# Redesigning a Minibinder Against Elongation Factor 1-beta, Mutation by Mutation

Our target was elongation factor 1-beta from the archaeon Methanothrix, a protein that helps recharge the elongation factor delivering tRNAs to the ribosome. Everything in this talk, structures and outcomes alike, was computed rather than measured, and only experiments could confirm it.

Target sequence: MGDAAVRMKVMPESTDVDLEKLAEDIRKAVPSFARMHAIEQKPIAFGLKALIVVTIMDDKGGRSPDEIEEAVRKLPGVESVEVEEVGLI

The binder was an 88-residue helical minibinder.

Starting binder sequence: DDDELDELFSEDDLENAPRRIVKEVADNPSGGRDDTRDYLRRYMRLMIRAMRDAMKRLGESPEEVEREVNRFRRAFEDVVDRFRRRNR

This is the structural model for those sequences.
């Protein structure tokens, strides 16, 4: 029990965004203090889908989920990032 | 191929997407009142963009697209208003 799971919802700018490319960009953007756990697509409406991203980080390492969120928010094609949950595991 | 286009644009989304999104926001609040309102309006803009794209692919005229978008926008705003009234 020393890890935290950070779940984020990533909304693309439009249905034109290549979600597989965005998912790969997210995997590359996750800071080194965290590791990728999962990315899933979630349908919203009219073909628009969100990416649900779960990363794992040390809860006592002095780093913040905000750093992960900001790294992802800066990627091309991202409209918004929302941390839905931070859970100790 | 025609089945795939039907899956991109559905009557269920027209009728129920606003309620689904408002419920999701209610279940996972992101912050204060202003953030919630901005978040829901961001969802509305993205969904309208997607809706326009889907209707254009189906060959709908610009007049029909705008009419349906305006109806959807009004329906979304009504759902948001009801949510805010119930949650004070």
């Amino acid at each position: 029990m020393g890890d935290a799971a950070v779940r984020m919802k990533v909304m693309p700018e439009s249905t034109d965004v290549d979600l597989e490319k965005l998912a790969e960009d997210i995997r590359k953007a996750v800071p080194s203090f965290a590791r990728m756990h999962a990315i899933e697509q979630k349908p919203i409406a009219f073909g628009l889908k969100a990416l649900i991203v779960v990363t794992i980080m040390d809860d006592k390492g002095g780093r913040s989920p905000d750093e992960i969120e900001e790294a992802v928010r800066k990627l091309p094609g991202v409209e918004s990032v929302e941390v839905e949950e931070v859970g100790l595991i | 191929d025609d089945d795939e286009l039907d899956e991109l644009f559905s009557e269920d989304d027209l009728e129920n997407a606003p309620r689904r999104i408002v419920k999701e926001v209610a279940d996972n609040p992101s912050g204060g009142r202003d953030d919630t309102r901005d978040y829901l309006r961001r969802y509305m803009r993205l969904m309208i963009r997607a809706m326009r794209d889907a209707m254009k692919r189906l060959g709908e005229s610009p007049e029909e697209v705008e009419r349906e978008v305006n109806r959807f926008r009004r329906a979304f705003e009504d759902v948001v208003d009801r949510f805010r009234r119930r949650n004070r």

In the model, the starting design sat mainly on its second and third helices. The focus was the target's F46, an exposed aromatic residue in a loop. Around it gathered the binder's F9, L14, M47, A50, M51 and F72, along with D13, whose side chain also hydrogen-bonded to the backbone of F46. Nearby, the binder's E24 formed salt bridges with the target's K9 and K42, and Y43 hydrogen-bonded to K9. Further along helix 3, the binder's Y39, R42 and L46 met a strand edge containing the target's E79, S80 and E82.

Mutations were tried in turn, each on the best sequence so far, which I will call the parent sequence. When one came out ahead, it became the new parent.

## M47A and R49Y

The first design carried M47A and R49Y, both on helix 3, and its predicted affinity fell. In the parent sequence, M47 lay against the target's I44, A45 and F46, while the side chain of R49 hydrogen-bonded to the backbone of E13. A47 only grazed F46 and L48. Y49 found new partners, resting on S14 and hydrogen-bonding to D16, and the binder's R45 gained a salt bridge with E79. The likeliest cost was methionine's lost hydrophobic bulk, though the pair was never separated. The parent stayed as it was.

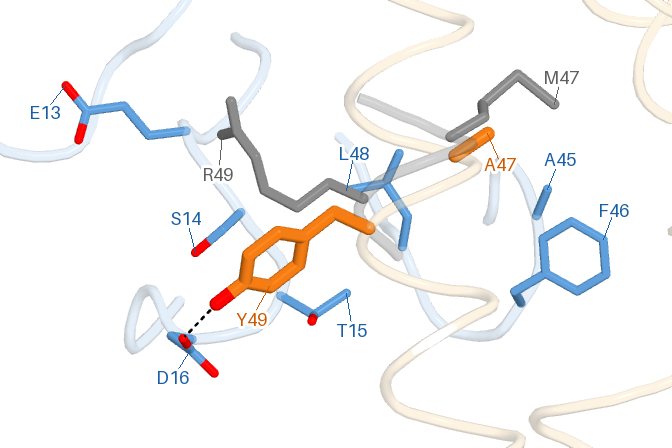
Close-up of M47A and R49Y with the target's E13, S14, T15, D16, A45, F46 and L48; the old side chains are gray, the new ones orange and the target's residues blue. In every panel, a dashed line is a polar contact in that particular model; the discussion ignores those that don't recur across predictions.

## A50R

Next came A50R, one turn further along helix 3, and it fell far behind in the prediction. A50 was a small residue resting on the target's F46. With arginine there, the model could not settle on a reliable placement, so there were no new contacts to interpret. A long, charged side chain probably suited this close, hydrophobic spot poorly. The parent was kept.

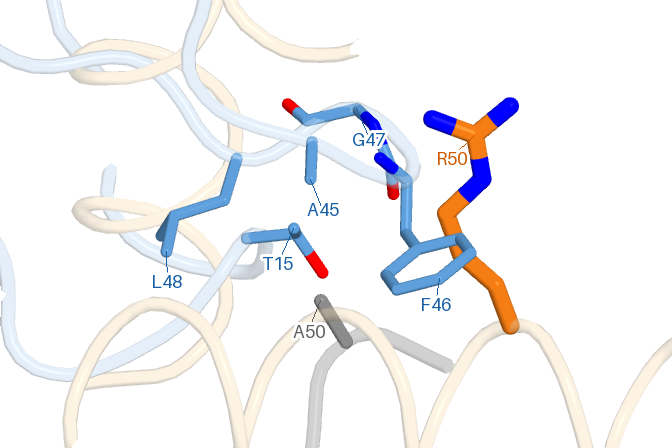
Close-up of A50R, laid onto the earlier design's pose, with the target's T15, A45, F46, G47 and L48.

## D13I and S30K

This design paired D13I on helix 2 with S30K in the loop that follows, and it came out behind in the prediction. D13 had touched A45 and F46 and hydrogen-bonded to the backbone of F46. I13 still lay against F46, but its hydrocarbon side chain could not make that hydrogen bond, which may explain part of the drop. At the other site, S30 had hydrogen-bonded to the target's E82, whereas K30 held no steady contact, despite the acids nearby. The two effects could not be told apart, and the parent sequence went on unchanged.

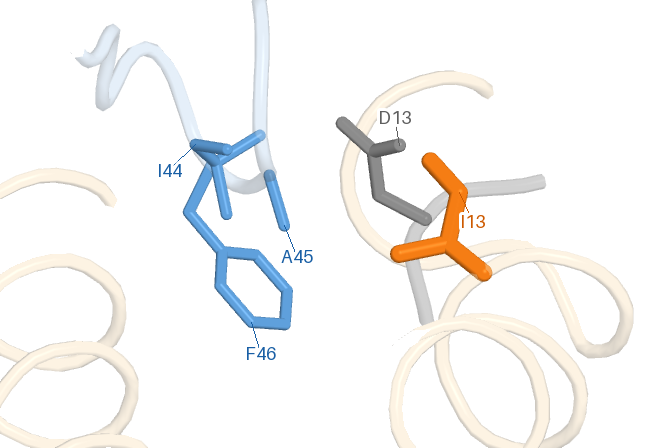
Close-up of D13I with the target's I44, A45 and F46.

## Y43R and M51Y

With Y43R and M51Y, both on helix 3, predicted affinity fell a long way. Y43 had hydrogen-bonded to the target's K9 and rested on M11 and I44. R43 kept only M11 and placed a positive charge near K9, itself positive. That repulsion is a reasonable suspect. Y51, by contrast, still covered F46 as M51 had. Elsewhere, the binder's Y39 gained a hydrogen bond to E82 and R45 a salt bridge with E79, while F9 let go of F46. Because the mutations arrived together, M51Y cannot be cleared of blame. The parent remained in place.

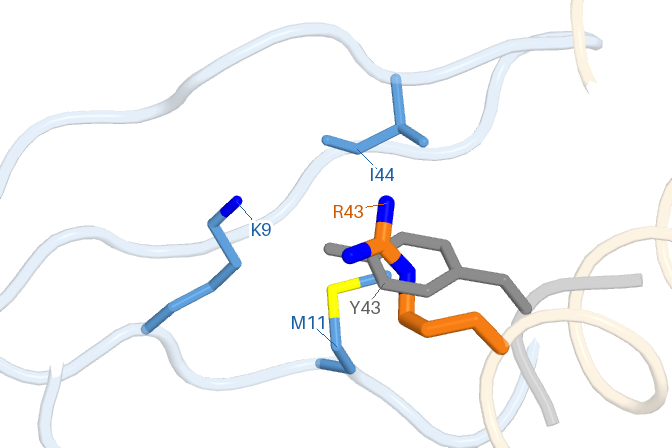
Close-up of Y43R with the target's K9, M11 and I44.

## Y39I

Y39I was a single mutation near the start of helix 3, and predicted affinity rose. Y39 had lain against the target's E82; I39 hardly met it. The gains appeared next door, where the binder's R42 formed a salt bridge with E82 and R45 formed one with E79. M47 lost its contact with I44. Perhaps the smaller isoleucine left the arginines more room to reach those acids. This design became the parent sequence.

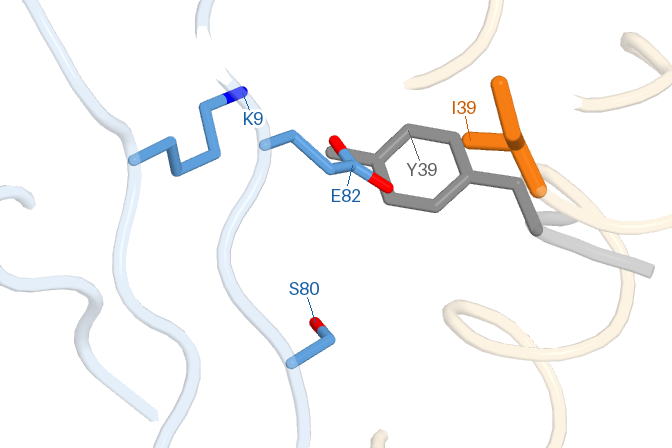
Close-up of Y39I with the target's K9, S80 and E82.

## M47Q

Position 47 came up again, this time alone, as M47Q. The design dropped far behind in the prediction. M47 had been resting on the target's A45 and F46. Glutamine is similar in length but polar, and the model gave it no dependable placement, so its contacts could not be read. An uncharged but polar group was probably a poor match for this hydrophobic patch. The parent sequence, with I39, carried forward.

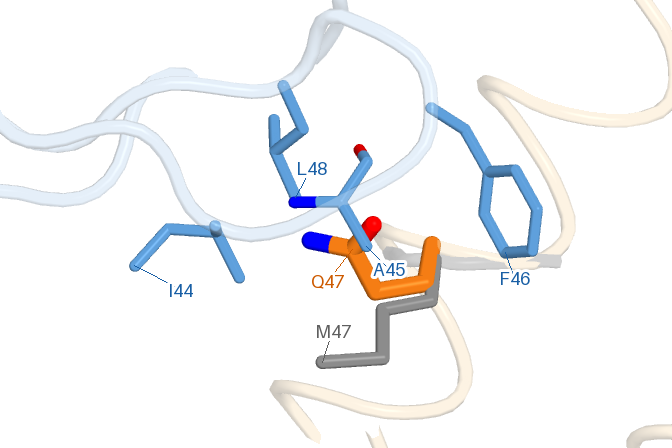
Close-up of M47Q, laid onto the earlier design's pose, with the target's I44, A45, F46 and L48.

## A50W

Would an aromatic side chain do better at position 50? A50W was predicted to bind far more weakly than the parent. W50 made plenty of contact, reaching the target's M11, S14, I44 and L48, but the surroundings shifted. The binder's Y43 lost its hydrogen bond to K9, L46 lost E13 and R42 lost S80, while M47 regained I44 and R49 formed a salt bridge with E79. Tryptophan's bulk probably pushed its neighbours out of place. The parent was retained.

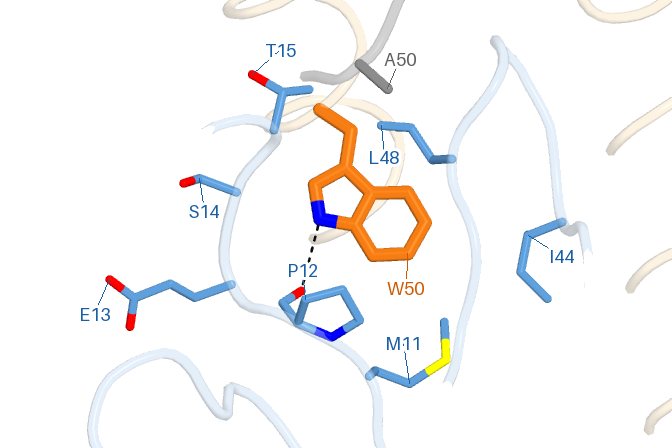
Close-up of A50W with the target's M11, P12, E13, S14, T15, I44 and L48.

## I39M

I39M replaced the recently introduced isoleucine, and predicted affinity held about level. M39 rested more firmly on the target's E82 than I39 had, and the binder's R42 gained a salt bridge with E79. Neither change showed up as a benefit, and the contacts do not say why. Isoleucine stayed in the parent sequence.

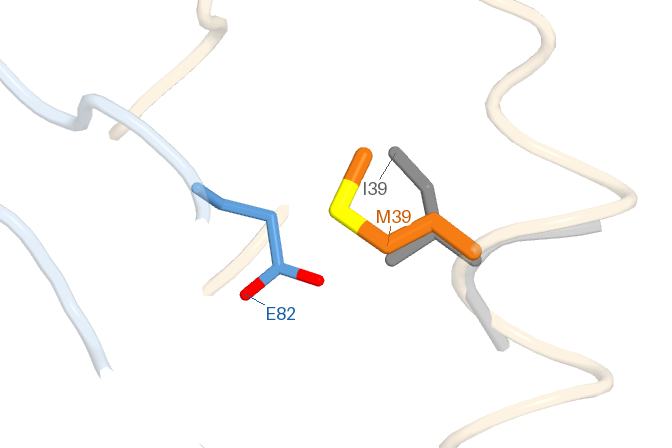
Close-up of I39M with the target's E82.

## Y43H and M51L

Two helix 3 positions were revisited together, as Y43H and M51L, and the design came out ahead in the prediction. At the mutated sites, little seemed to change: H43 kept the hydrogen bond to the target's K9 and the contact with M11, and L51 still covered F46. Other contacts moved. The binder's N28 met R7 and E84, and R33 formed a salt bridge with E69, while F9 and A50 drew away from F46. The contacts do not single out a cause, nor can the two mutations be ranked. Both entered the parent sequence.

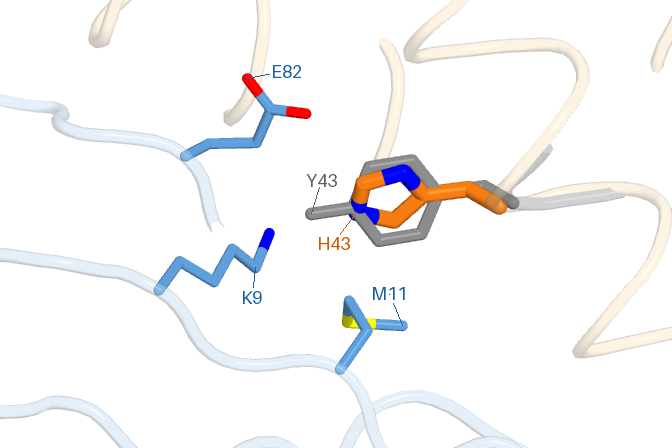
Close-up of Y43H with the target's K9, M11 and E82.

## D13H and L46I

The design with D13H and L46I came out behind in the prediction. H13 kept everything D13 had at the target's A45 and F46, including the hydrogen bond to the backbone of F46. I46 still touched M11 and E79 and added L48, but lost E13. Away from the mutations, the binder's R20 lost its hydrogen bond to the backbone of I44, and M47 lost A45. Those losses may have mattered more than the swapped side chains' own contacts, though neither mutation was tested alone. The parent sequence kept D13 and L46.

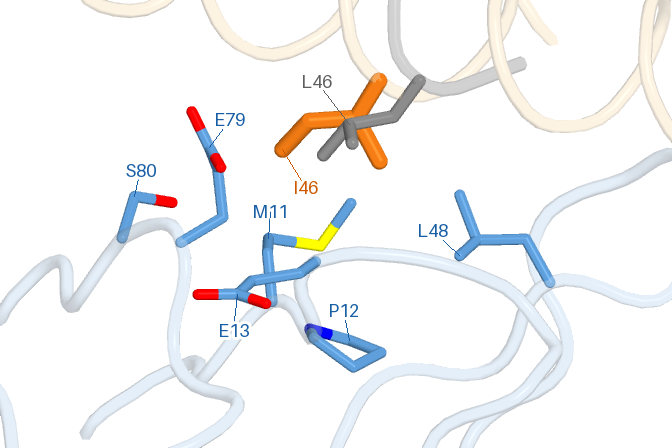
Close-up of L46I with the target's M11, P12, E13, L48, E79 and S80.

## N28R and A54L

N28R, in the loop after helix 2, was joined by A54L on helix 3, and predicted affinity rose. N28 had hydrogen-bonded to the target's R7 and rested on E84; R28 only brushed E82 and E84. A54 had held no steady contact, whereas L54 reached F46. Added hydrophobic cover on that aromatic ring is a plausible source of the gain, but R28 also put a positive charge near two acids, so the credit stays shared. Both mutations joined the parent.

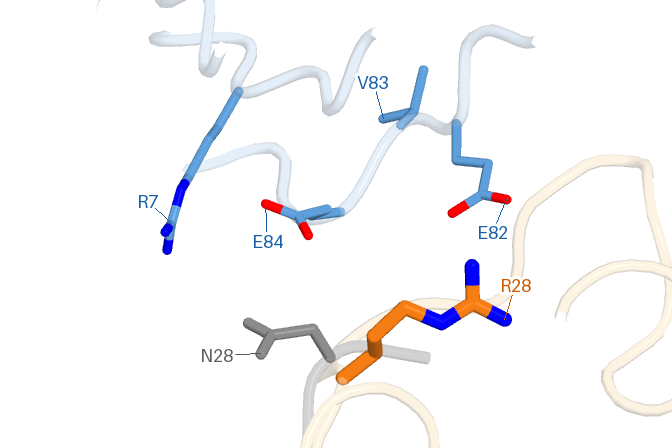
Close-up of N28R with the target's R7, E82, V83 and E84.

## E24D and R49K

E24D on helix 2 and R49K on helix 3 left predicted affinity essentially unchanged. D24 kept the salt bridges with the target's K9 and K42, as its matching charge would allow. K49 gave up the hydrogen bond to the backbone of E13 and rested on S14 instead. The parent sequence stood.

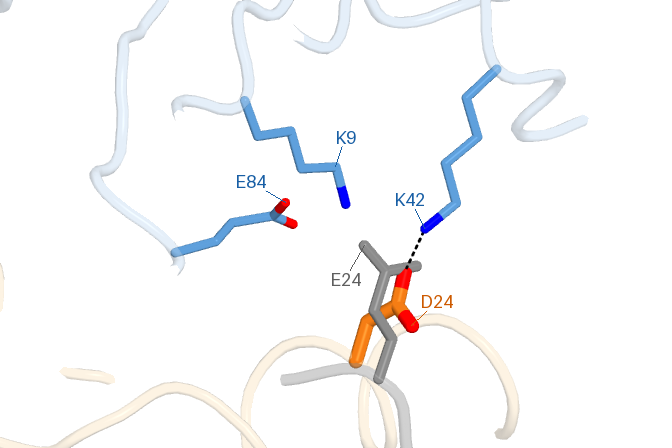
Close-up of E24D with the target's K9, K42 and E84.

## E4A and R49K

R49K returned, now beside E4A on helix 1, and again the prediction barely moved. Neither E4 nor A4 had a steady contact with the target, so little change was expected there. K49 once more exchanged the backbone of E13 for S14. Keeping the positive charge may have been enough at position 49. The parent sequence was not replaced.

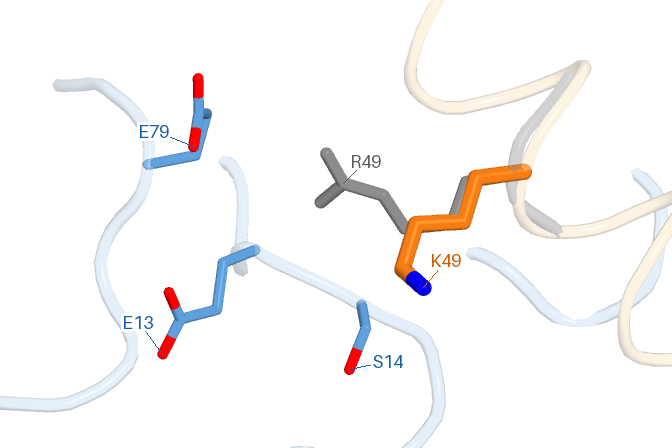
Close-up of R49K with the target's E13, S14 and E79.

## L46A and A50G

L46A and A50G trimmed two helix 3 side chains at once, and predicted affinity fell. L46 had rested on the target's M11, E13 and E79; A46 merely skimmed M11 and L48. A50 had made light contact with T15, A45, F46 and L48, and G50 kept only a trace of F46. The binder's I21 also lost I44, and H43 lost M11. Lost hydrophobic surface is the simplest reading, with the two sites inseparable. The parent carried on.

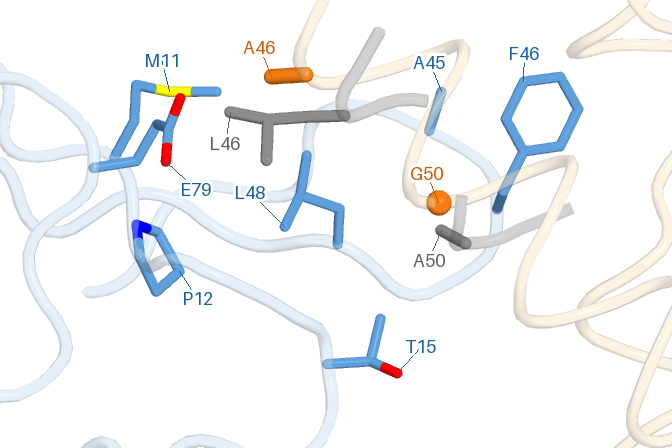
Close-up of L46A and A50G with the target's M11, P12, T15, A45, F46, L48 and E79.

## E24D and R71S

E24D appeared again, this time with R71S on helix 4, and the design scarcely differed from the parent in predicted affinity. D24 repeated the salt bridges with the target's K9 and K42, while also sitting near the like-charged E84, just as E24 did. Position 71 had no steady contact before or after. The parent sequence was kept.

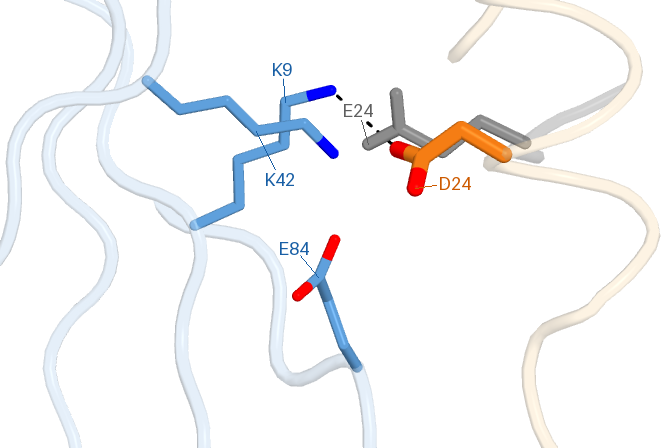
Close-up of E24D with the target's K9, K42 and E84.

## V25I

V25I added a little bulk on helix 2, and predicted affinity stayed about the same. Neither V25 nor I25 held a steady contact with the target, which fits the flat result. The parent sequence did not change.

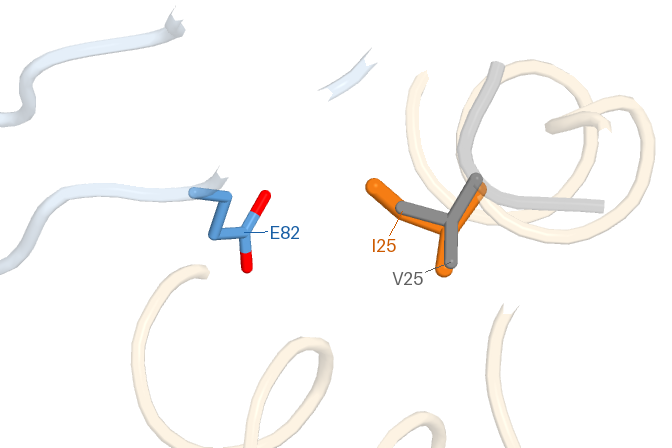
Close-up of V25I with the target's E82.

## The Final Design

The best design overall was therefore the parent created by N28R and A54L, which also carried Y39I, Y43H and M51L. Its predicted affinity was far above that of the starting design.

Final binder sequence: DDDELDELFSEDDLENAPRRIVKEVADRPSGGRDDTRDILRRHMRLMIRALRDLMKRLGESPEEVEREVNRFRRAFEDVVDRFRRRNR

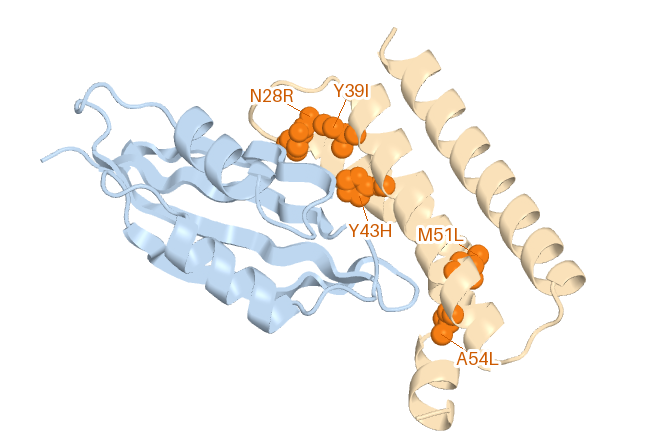
The whole final complex, with the target in pale blue, the binder in pale orange and the side chains that differ from the start as orange spheres.

## What This Target Wants from a Binder

The predictions favor a hydrophobic surface around the target's F46. In the final model, the binder's L14, M47, L51, L54 and F72 all met it. Position 47 favored methionine: glutamine alone did far worse, and alanine did worse alongside R49Y. Position 50 favored alanine, since arginine and tryptophan each failed badly in the prediction and glycine lost ground in company with L46A. Leucine looked best at 46, though isoleucine and alanine were tried only in pairs.

Polar contacts favored matched partners. An acid at 24, either glutamate or aspartate, suited the target's K9 and K42. Tyrosine or histidine at 43 could hydrogen-bond to K9, while arginine there is best avoided, with the caution that it came with M51Y. Aspartate remained the preferred choice at 13, although its replacements, too, were always paired with another change.

Along the target's acidic edge, the final binder's R45 and R33 formed salt bridges with E79 and E70. Isoleucine or methionine at 39 served better than tyrosine in the predictions. At 49, lysine performed about as well as arginine, so the exact hydrogen bond there seemed less important than it looked. The broader lesson is to cover F46 with well-fitted hydrophobic side chains, place charges opposite their partners, and avoid crowding the helix where it runs closest to the target.